The target is the copper chaperone PCu(A)C from Streptomycetaceae.

Target sequence: MTRRTTVLSSAVALAAALALTGCSSGGGEPELKVSGAYMPQPVMDIAGGFLTIKNTGGSADRLTSVTSTVSDDVTMHETKGQTMRRVESFDIPAGGELELARGGNHLMFMELKKKPKQGEKVSIELHFEKTGPIEVDVPVEVPNYNPQQR

Starting nanobody, numbered sequentially along the chain: ELQLVESGGGLVQAGGSLTVSCAASGFTFRINLMGWSRQAPGKERELVAAISSDGITAYADTVKGRFTISRDNAKNTLYLQMNSLKPEDTAMYYCAAANYTDTVITVDTFKYWGQGTQVTVSG

This is the structural model for those sequences.
């Protein structure tokens, strides 16, 4: 039987080539879950925004922008020590999380078109490097709300 | 001891301009969220303007476009430039400081207040 093991030899070579090709792909995809979103009720034309993004997937992702109907200018800010600065993105490590909290990394909603009130929700859209956009309804909380403080 | 001392208030005609200042001491001025509030006779105190440690500004709708908040971290001084003044801007103006560095601006954010400087707009 001349056809007996030509398939096995080709299969082993193809399997080895496929295994090498498979090694060039990253781990699993990012798997993002957003939780703990809130906005303290603004009293002026700017608001803060806070949330957590957990990544249970095998690949890192990156938050690259945030859009909202209440502001055309939503910016991302990091806090290191006592210094704040605007950043263009936030990393979301594989198997880790991004936490935006009062006194830490945060969102700023600049030039508010309307000042949302406690009990309302603000719709935002999170944009990522790898994951498709995620829409979040952000509850507007009392001005001194801080779930990270006891 | 934290102190906030306002100055520069006075009487000004409607349509005029005035700058009020706040000298700050007893804390690390450059890292604090700072602001101005005002209280007119018979009214509740309202926030007017705020400025973060890195210079991000916010304004109440009633003053936006007419007032400019600024800070000089080298002199530990906060400013409010008030233009196109109206009689309804008549109030005691208070310097305010938060006791933390985030930029979330709410009625509860500011814990420390000066004694105020009176601005009276006639006409």
């Amino acid at each position: 039987m001349t056809r007996r093991t030509t398939v096995l030899s080709s299969a082993v070579a193809l399997a080895a080539a496929l295994a090498l090709t498979g090694c060039s792909s990253g781990g699993g995809e990012p798997e993002l879950k957003v939780s703990g979103a809130y906005m303290p009720q603004p009293v002026m034309d700017i608001a803060g925004g806070f949330l957590t993004i957990k990544n249970t997937g095998g690949s890192a992702d990156r938050l690259t922008s945030v859009t909202s109907t209440v502001s055309d200018d939503v910016t991302m800010h990091e806090t290191k020590g006592q210094t704040m600065r605007r950043v263009e993105s936030f990393d979301i490590p594989a198997g880790g999380e991004l936490e935006l909290a009062r006194g830490g990394n945060h969102l700023m909603f600049m030039e508010l078109k309307k000042k949302p009130k406690q009990g309302e929700k603000v719709s935002i859209e999170l944009h990522f490097e790898k994951t498709g956009p995620i829409e979040v309804d952000v509850p507007v909380e009392v001005p001194n709300y801080n779930p990270q403080q006891r | 001891e934290l102190q906030l001392v306002e100055s520069g208030g006075g009487l000004v005609q409607a349509g005029g301009s005035l700058t009020v200042s706040c000298a700050a001491s007893g804390f690390t001025f450059r890292i604090n969220l700072m602001g101005w509030s005002r209280q007119a006779p018979g009214k509740e105190r309202e926030l007017v303007a705020a400025i973060s440690s890195d210079g991000i500004t916010a304004y109440a709708d009633t003053v936006k476009g007419r007032f400019t908040i600024s800070r000089d971290n080298a002199k530990n001084t906060l400013y409010l430039q008030m233009n196109s003044l109206k009689p309804e801007d008549t109030a005691m103006y208070y310097c305010a400081a938060a006791n933390y560095t985030d930029t979330v601006i709410t009625v509860d954010t500011f814990k420390y207040w000066g004694q105020g400087t009176q601005v009276t707009v006639s006409g």

All structures and changes in binding described here are computed predictions, and none has been measured.

## Mutant 1: p.Tyr59Gly

The predicted effect of p.Tyr59Gly, in the binder's CDR2, is negative. Tyr59 hydrogen-bonds through its backbone to target Asp45, whereas the mutant cannot be placed reliably on the target. Glycine has the same backbone groups, so its flexibility may be what unsettles this segment.

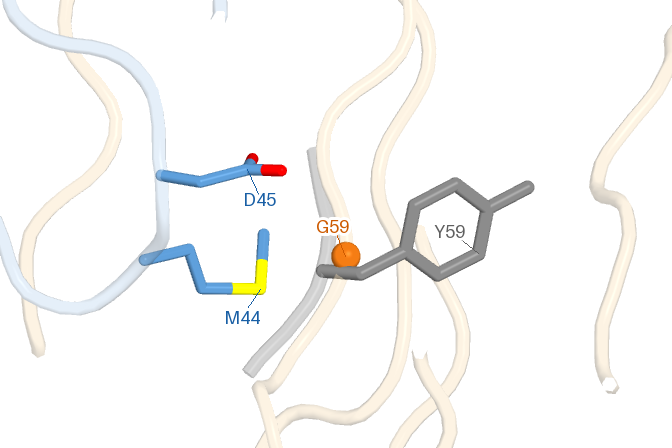
The p.Tyr59Gly site, with the old side chain in gray, the new residue in orange and target Met44 and Asp45 in blue. Each close-up shows one of several predicted models, with close polar atoms joined by dashes; the text counts only contacts that most of the models share.

## Mutant 2: p.Ala58Leu and p.Val107Thr

With p.Ala58Leu in CDR2 and p.Val107Thr in CDR3, the modelled interface deteriorates sharply. Binder Ala58 rests against target Met44 and Ile46, while Val107 only grazes target Val43 and Pro143. No dependable complex emerges for the mutant. Leucine may crowd a snug site, but the two mutations cannot be judged separately.

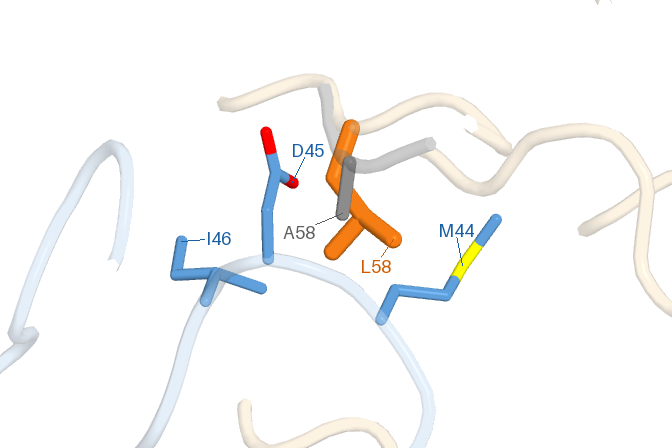
Mutation p.Ala58Leu beside target Met44, Asp45 and Ile46.

## Mutant 3: p.Asp102Ser

In CDR3, p.Asp102Ser has a neutral predicted effect. Binder Asp102 forms a salt bridge with target Arg102, and serine makes no lasting contact in its place. The charge pair apparently contributes little at this stage.

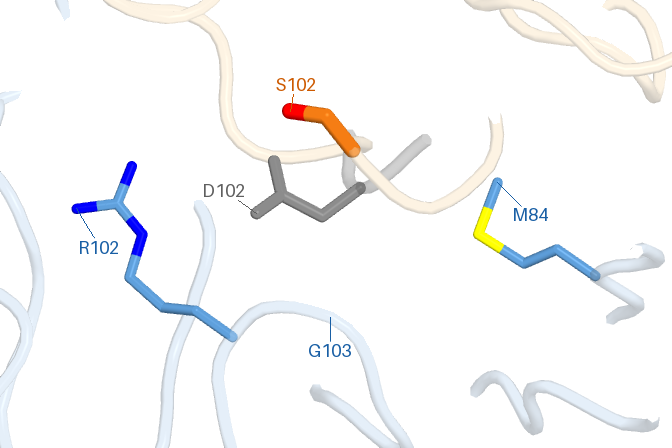
Mutation p.Asp102Ser with target Met84, Arg102 and Gly103.

## Mutant 4: p.Asp102Asn

The modelled interface is about as good with p.Asp102Asn as without it. Asparagine resembles aspartate but lacks its charge. The bridge to target Arg102 goes, as does the hydrogen bond from binder Thr103 to target His106, suggesting that neither is essential.

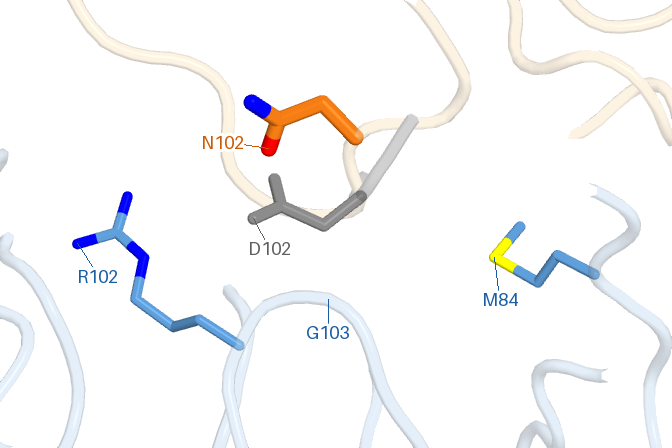
Target Met84, Arg102 and Gly103 around p.Asp102Asn.

## Mutant 5: p.Ala58His and p.Thr101Ile

Pairing p.Ala58His in CDR2 with p.Thr101Ile in CDR3 has a strongly negative predicted effect. Binder Thr101 lightly brushes target Gln82 and Met84, but the mutant's placement is too uncertain to show new contacts. Another bulky replacement for Ala58 hints at limited room beside target Met44 and Ile46, although isoleucine could also be responsible.

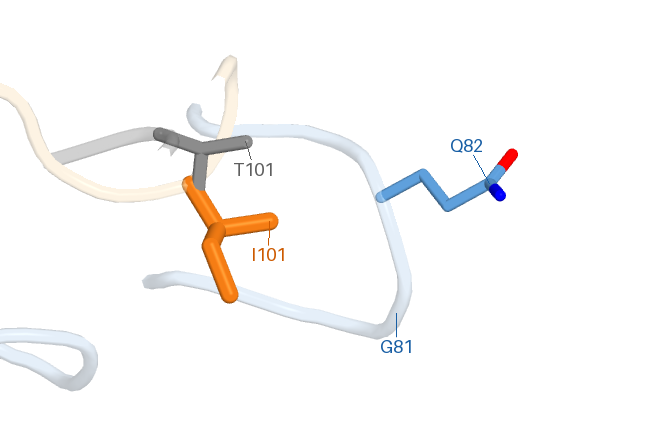
Mutation p.Thr101Ile near target Gly81 and Gln82.

## Mutant 6: p.Thr101Val

With p.Thr101Val, the modelled interface improves. Valine swaps threonine's hydroxyl for a methyl group and turns a glancing contact with target Met84 into packing, plausibly because a nonpolar surface suits methionine. Binder Thr103 meanwhile gives up its contact with Met84 and its hydrogen bond to target His106. This mutant replaces the starting design as the running best.

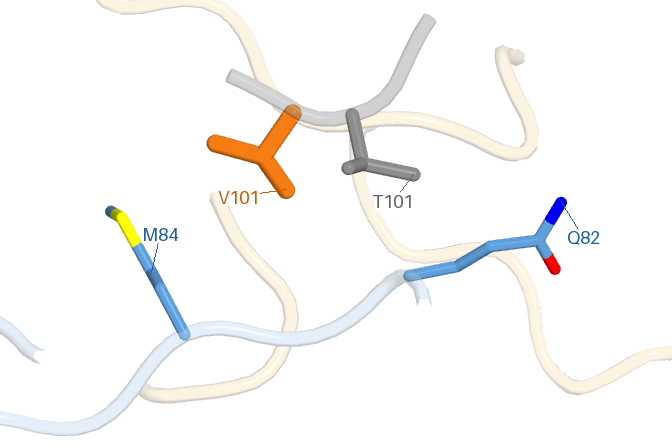
Mutation p.Thr101Val beside target Gln82 and Met84.

## Mutant 7: p.Tyr59Leu and p.Asp102Glu

Together, p.Tyr59Leu and p.Asp102Glu make the modelled interface deteriorate greatly. Leu59 keeps the backbone hydrogen bonds to target Asp45, but the longer Glu102 scarcely meets target Arg102 and forms no salt bridge. Binder Thr103 gains packing and a hydrogen bond with target Gly103. Since losing the bridge is harmless in mutants 3 and 4, these contacts do not explain so large a decline.

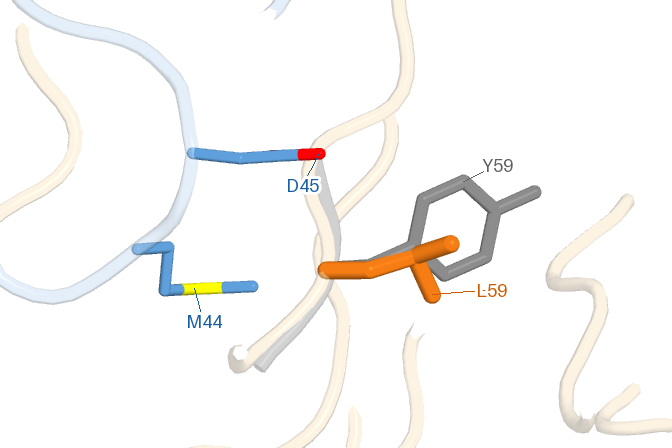
Mutation p.Tyr59Leu with target Met44 and Asp45.

## Mutant 8: p.Asp54Pro

For p.Asp54Pro in CDR2, the predicted effect is negative. Asp54 skims target Met84, Arg85 and Arg86, and proline holds no persistent contact. The mutation may remove a loose attraction to the arginines, or proline's ring may constrain the loop unfavorably.

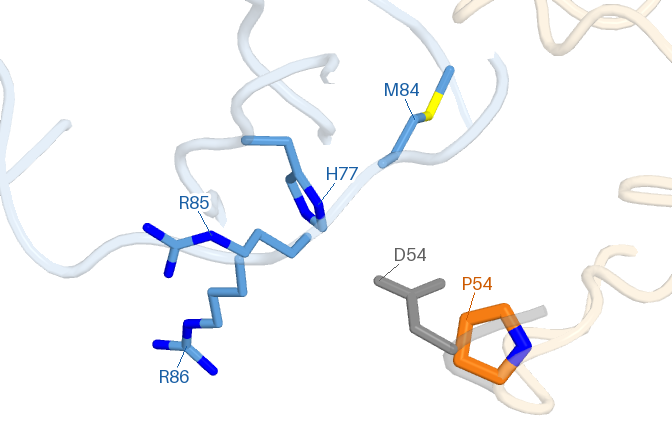
Target His77, Met84, Arg85 and Arg86 near p.Asp54Pro.

## Mutant 9: p.Ala50Gly

The CDR2 mutation p.Ala50Gly makes the modelled interface deteriorate. Both residues have only marginal contact with target Met44, and binder Ile31 gains packing against target Gln82. The contacts leave the result unexplained, though alanine's methyl group may support the nanobody's own structure.

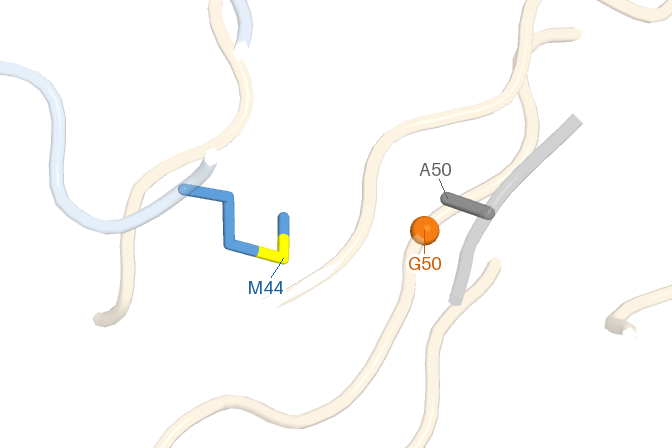
Mutation p.Ala50Gly next to target Met44.

## Mutant 10: p.Thr103Trp

The predicted effect of p.Thr103Trp, in CDR3, is positive. In the running best, Thr103 lies against target Phe50, His106 and Met108. Tryptophan keeps Met108 and reaches target Ile46 and Met84, so its broad ring probably covers this hydrophobic patch more fully. Neighboring binder Asp102 also gains packing against target Phe50 and Arg102, plus a hydrogen bond to the backbone of target Gly103. Trp103 is carried forward with Val101.

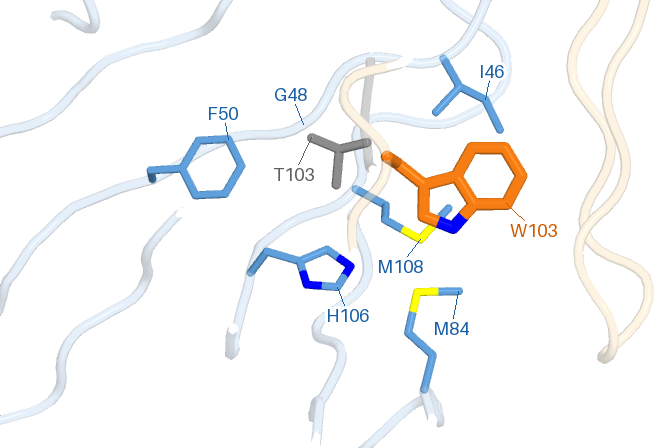
Mutation p.Thr103Trp among target Ile46, Gly48, Phe50, Met84, His106 and Met108.

## Mutant 11: p.Val101Ser

Introducing p.Val101Ser has essentially no predicted effect. With Trp103 present, binder Val101 sits against target Thr79, Gln82 and Gly103, and its backbone hydrogen-bonds to Thr79. Serine retains that bond and the Gly103 contact, and adds a hydrogen bond to the Gly103 backbone, which may offset the lost packing. The running best keeps valine.

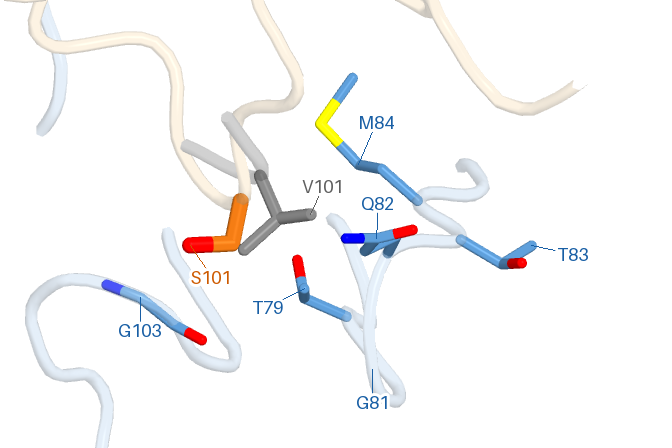
Mutation p.Val101Ser with target residues including Thr79, Gln82 and Gly103.

## Mutant 12: p.Val101Phe

With p.Val101Phe, the modelled interface neither improves nor deteriorates. Phenylalanine trades valine's contacts, including the backbone bond to target Thr79, for packing against target Met84. Binder Asn32 also loses its hydrogen bond to the backbone of target Gln82. The exchange appears even, and it is not adopted.

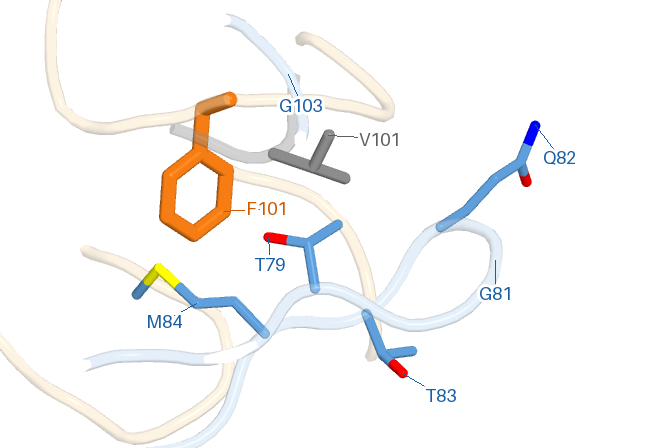
Mutation p.Val101Phe near target Thr79, Gln82, Met84 and Gly103.

## Mutant 13: p.Asn99Ser

The CDR3 mutation p.Asn99Ser is neutral in the prediction. Asn99 only brushes target Gln82 and serine finds no regular partner, as expected of a peripheral position. Asn99 stays.

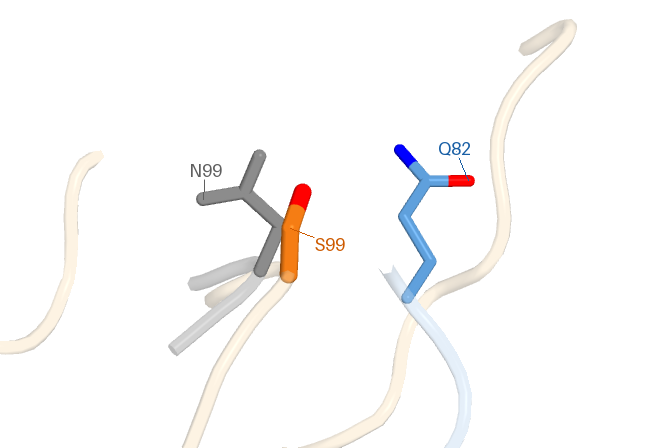
Mutation p.Asn99Ser beside target Gln82.

## Mutant 14: p.Ile105Trp

When CDR3 receives p.Ile105Trp, the modelled interface deteriorates. Ile105 leans on target Met44, and tryptophan extends this to target Ile46 and Met108, with further packing gained elsewhere. However, binder Asp102 loses its packing against target Phe50 and Arg102 and its hydrogen bond to target Gly103. A second large ring may shift the loop, so added contacts need not mean a better fit.

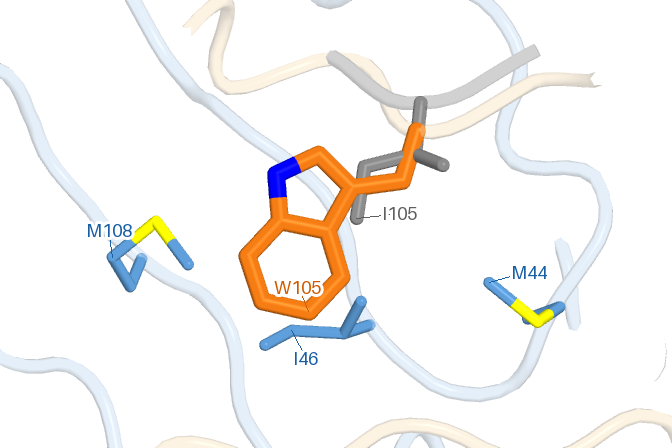
Target Met44, Ile46 and Met108 around p.Ile105Trp.

## Mutant 15: p.Val101Tyr

Mutation p.Val101Tyr has a negative predicted effect. Like phenylalanine, tyrosine exchanges valine's contacts for target Met84, and the bond from binder Asn32 to target Gln82 disappears. Here binder Thr106 also parts from target Asn144. Because phenylalanine is tolerated, the added hydroxyl is a likelier cause than the ring alone.

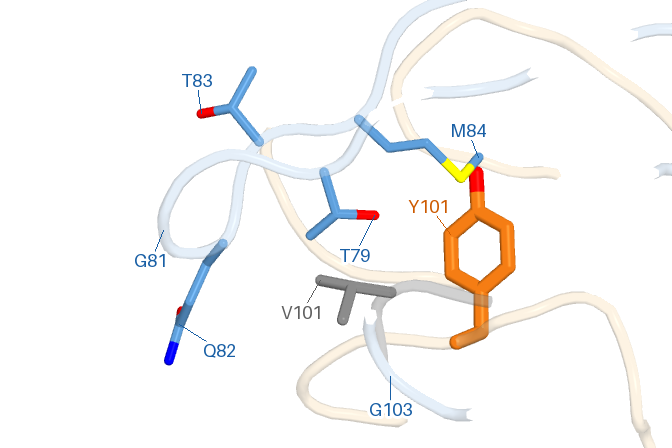
Mutation p.Val101Tyr with target Thr79, Gln82, Met84 and Gly103.

## Mutant 16: p.Ala58Glu and p.Ile105Val

For p.Ala58Glu combined with p.Ile105Val, the predicted effect is negative. Glu58 still touches target Met44 and Ile46 and hydrogen-bonds to the Ile46 backbone, but it brings a negative charge close to target Asp45. That aspartate loses its backbone pairing with binder Tyr59 and its packing with binder Lys64. The shorter Val105 hardly reaches Met44, and binder Asp102 loses contact with target His106. Charge repulsion and thinner packing could both contribute.

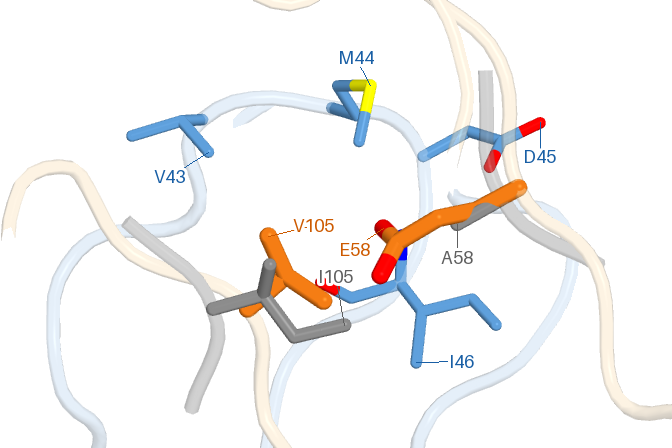
Mutations p.Ala58Glu and p.Ile105Val along target Val43, Met44, Asp45 and Ile46.

## Mutant 17: p.Tyr59Arg and p.Tyr100Leu

With p.Tyr59Arg in CDR2 and p.Tyr100Leu in CDR3, the modelled interface improves greatly. Arg59 preserves the backbone hydrogen bonds to target Asp45 and takes over from binder Lys64 in packing against it and forming a salt bridge. Leu100 exchanges tyrosine's hydrogen bond to target Arg102 for nonpolar contact with target Met84.

Binder Trp103 now meets target His77 and His106 and hydrogen-bonds to His77, while binder Asn32 loses its bond to target Gln82. Both new side chains seem chemically matched to their partners, but neither is tested alone, so the gain belongs to the pair. Both are kept.

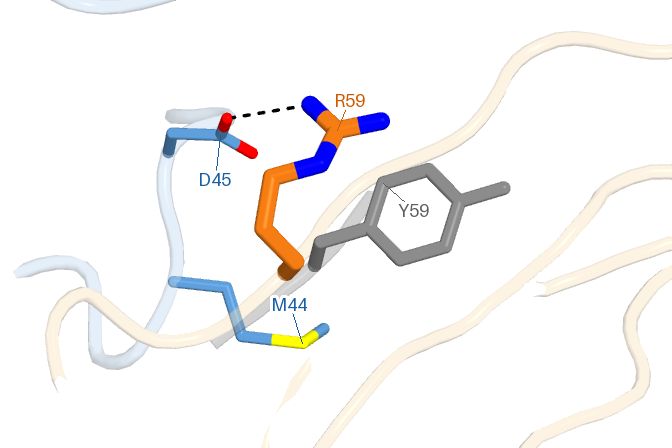
Mutation p.Tyr59Arg beside target Met44 and Asp45.

## What the predictions favor

The best design overall is mutant 17, which carries p.Tyr59Arg, p.Tyr100Leu, p.Thr101Val and p.Thr103Trp. Its interface is modelled with confidence and is predicted to be far better than that of the starting nanobody.

Final sequence: ELQLVESGGGLVQAGGSLTVSCAASGFTFRINLMGWSRQAPGKERELVAAISSDGITARADTVKGRFTISRDNAKNTLYLQMNSLKPEDTAMYYCAAANLVDWVITVDTFKYWGQGTQVTVSG

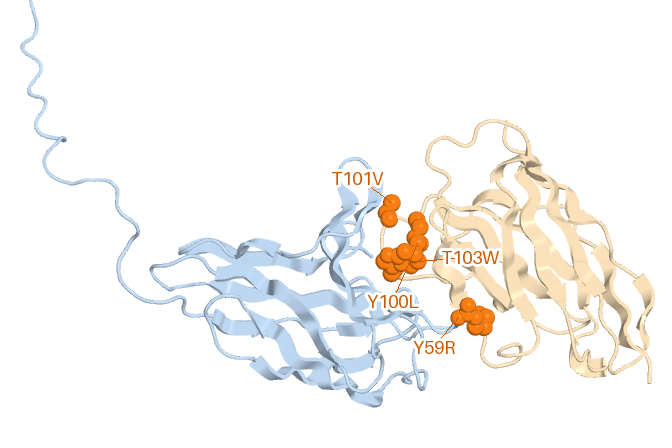
The whole final complex, with the target in pale blue, the binder in pale orange and side chains that differ from the start as orange spheres.

The predictions favor a largely hydrophobic CDR3 on this methionine-rich surface. Binder position 103 suits a large aromatic residue, with tryptophan spanning target Ile46, His77, Met84, His106 and Met108 and pairing its backbone with target Gly48. Around it, binder Leu100 meets target Met84, Val104 covers target Pro40, Phe50 and Arg102, Ile105 rests on target Met44, and Thr106 lies against target Pro143 and Asn144. Binder position 101 prefers valine to threonine, with serine and phenylalanine about equal to valine. Position 102 tolerates losing its charge, at least in the starting design.

In CDR2, the favored arrangement has Ile56 against target Met108 and Met110, a small Ala58 against target Met44 and Ile46, and the backbone of position 59 bonded to target Asp45. Arginine there adds a complementary charge and is favored in combination with Leu100.

The predictions argue against glycine at binder positions 50 and 59, proline at 54, tyrosine at 101 and tryptophan at 105 alongside Trp103. Bulky or acidic residues at 58 also look unfavorable, as does Leu59 with Glu102, though that evidence comes only from double mutants.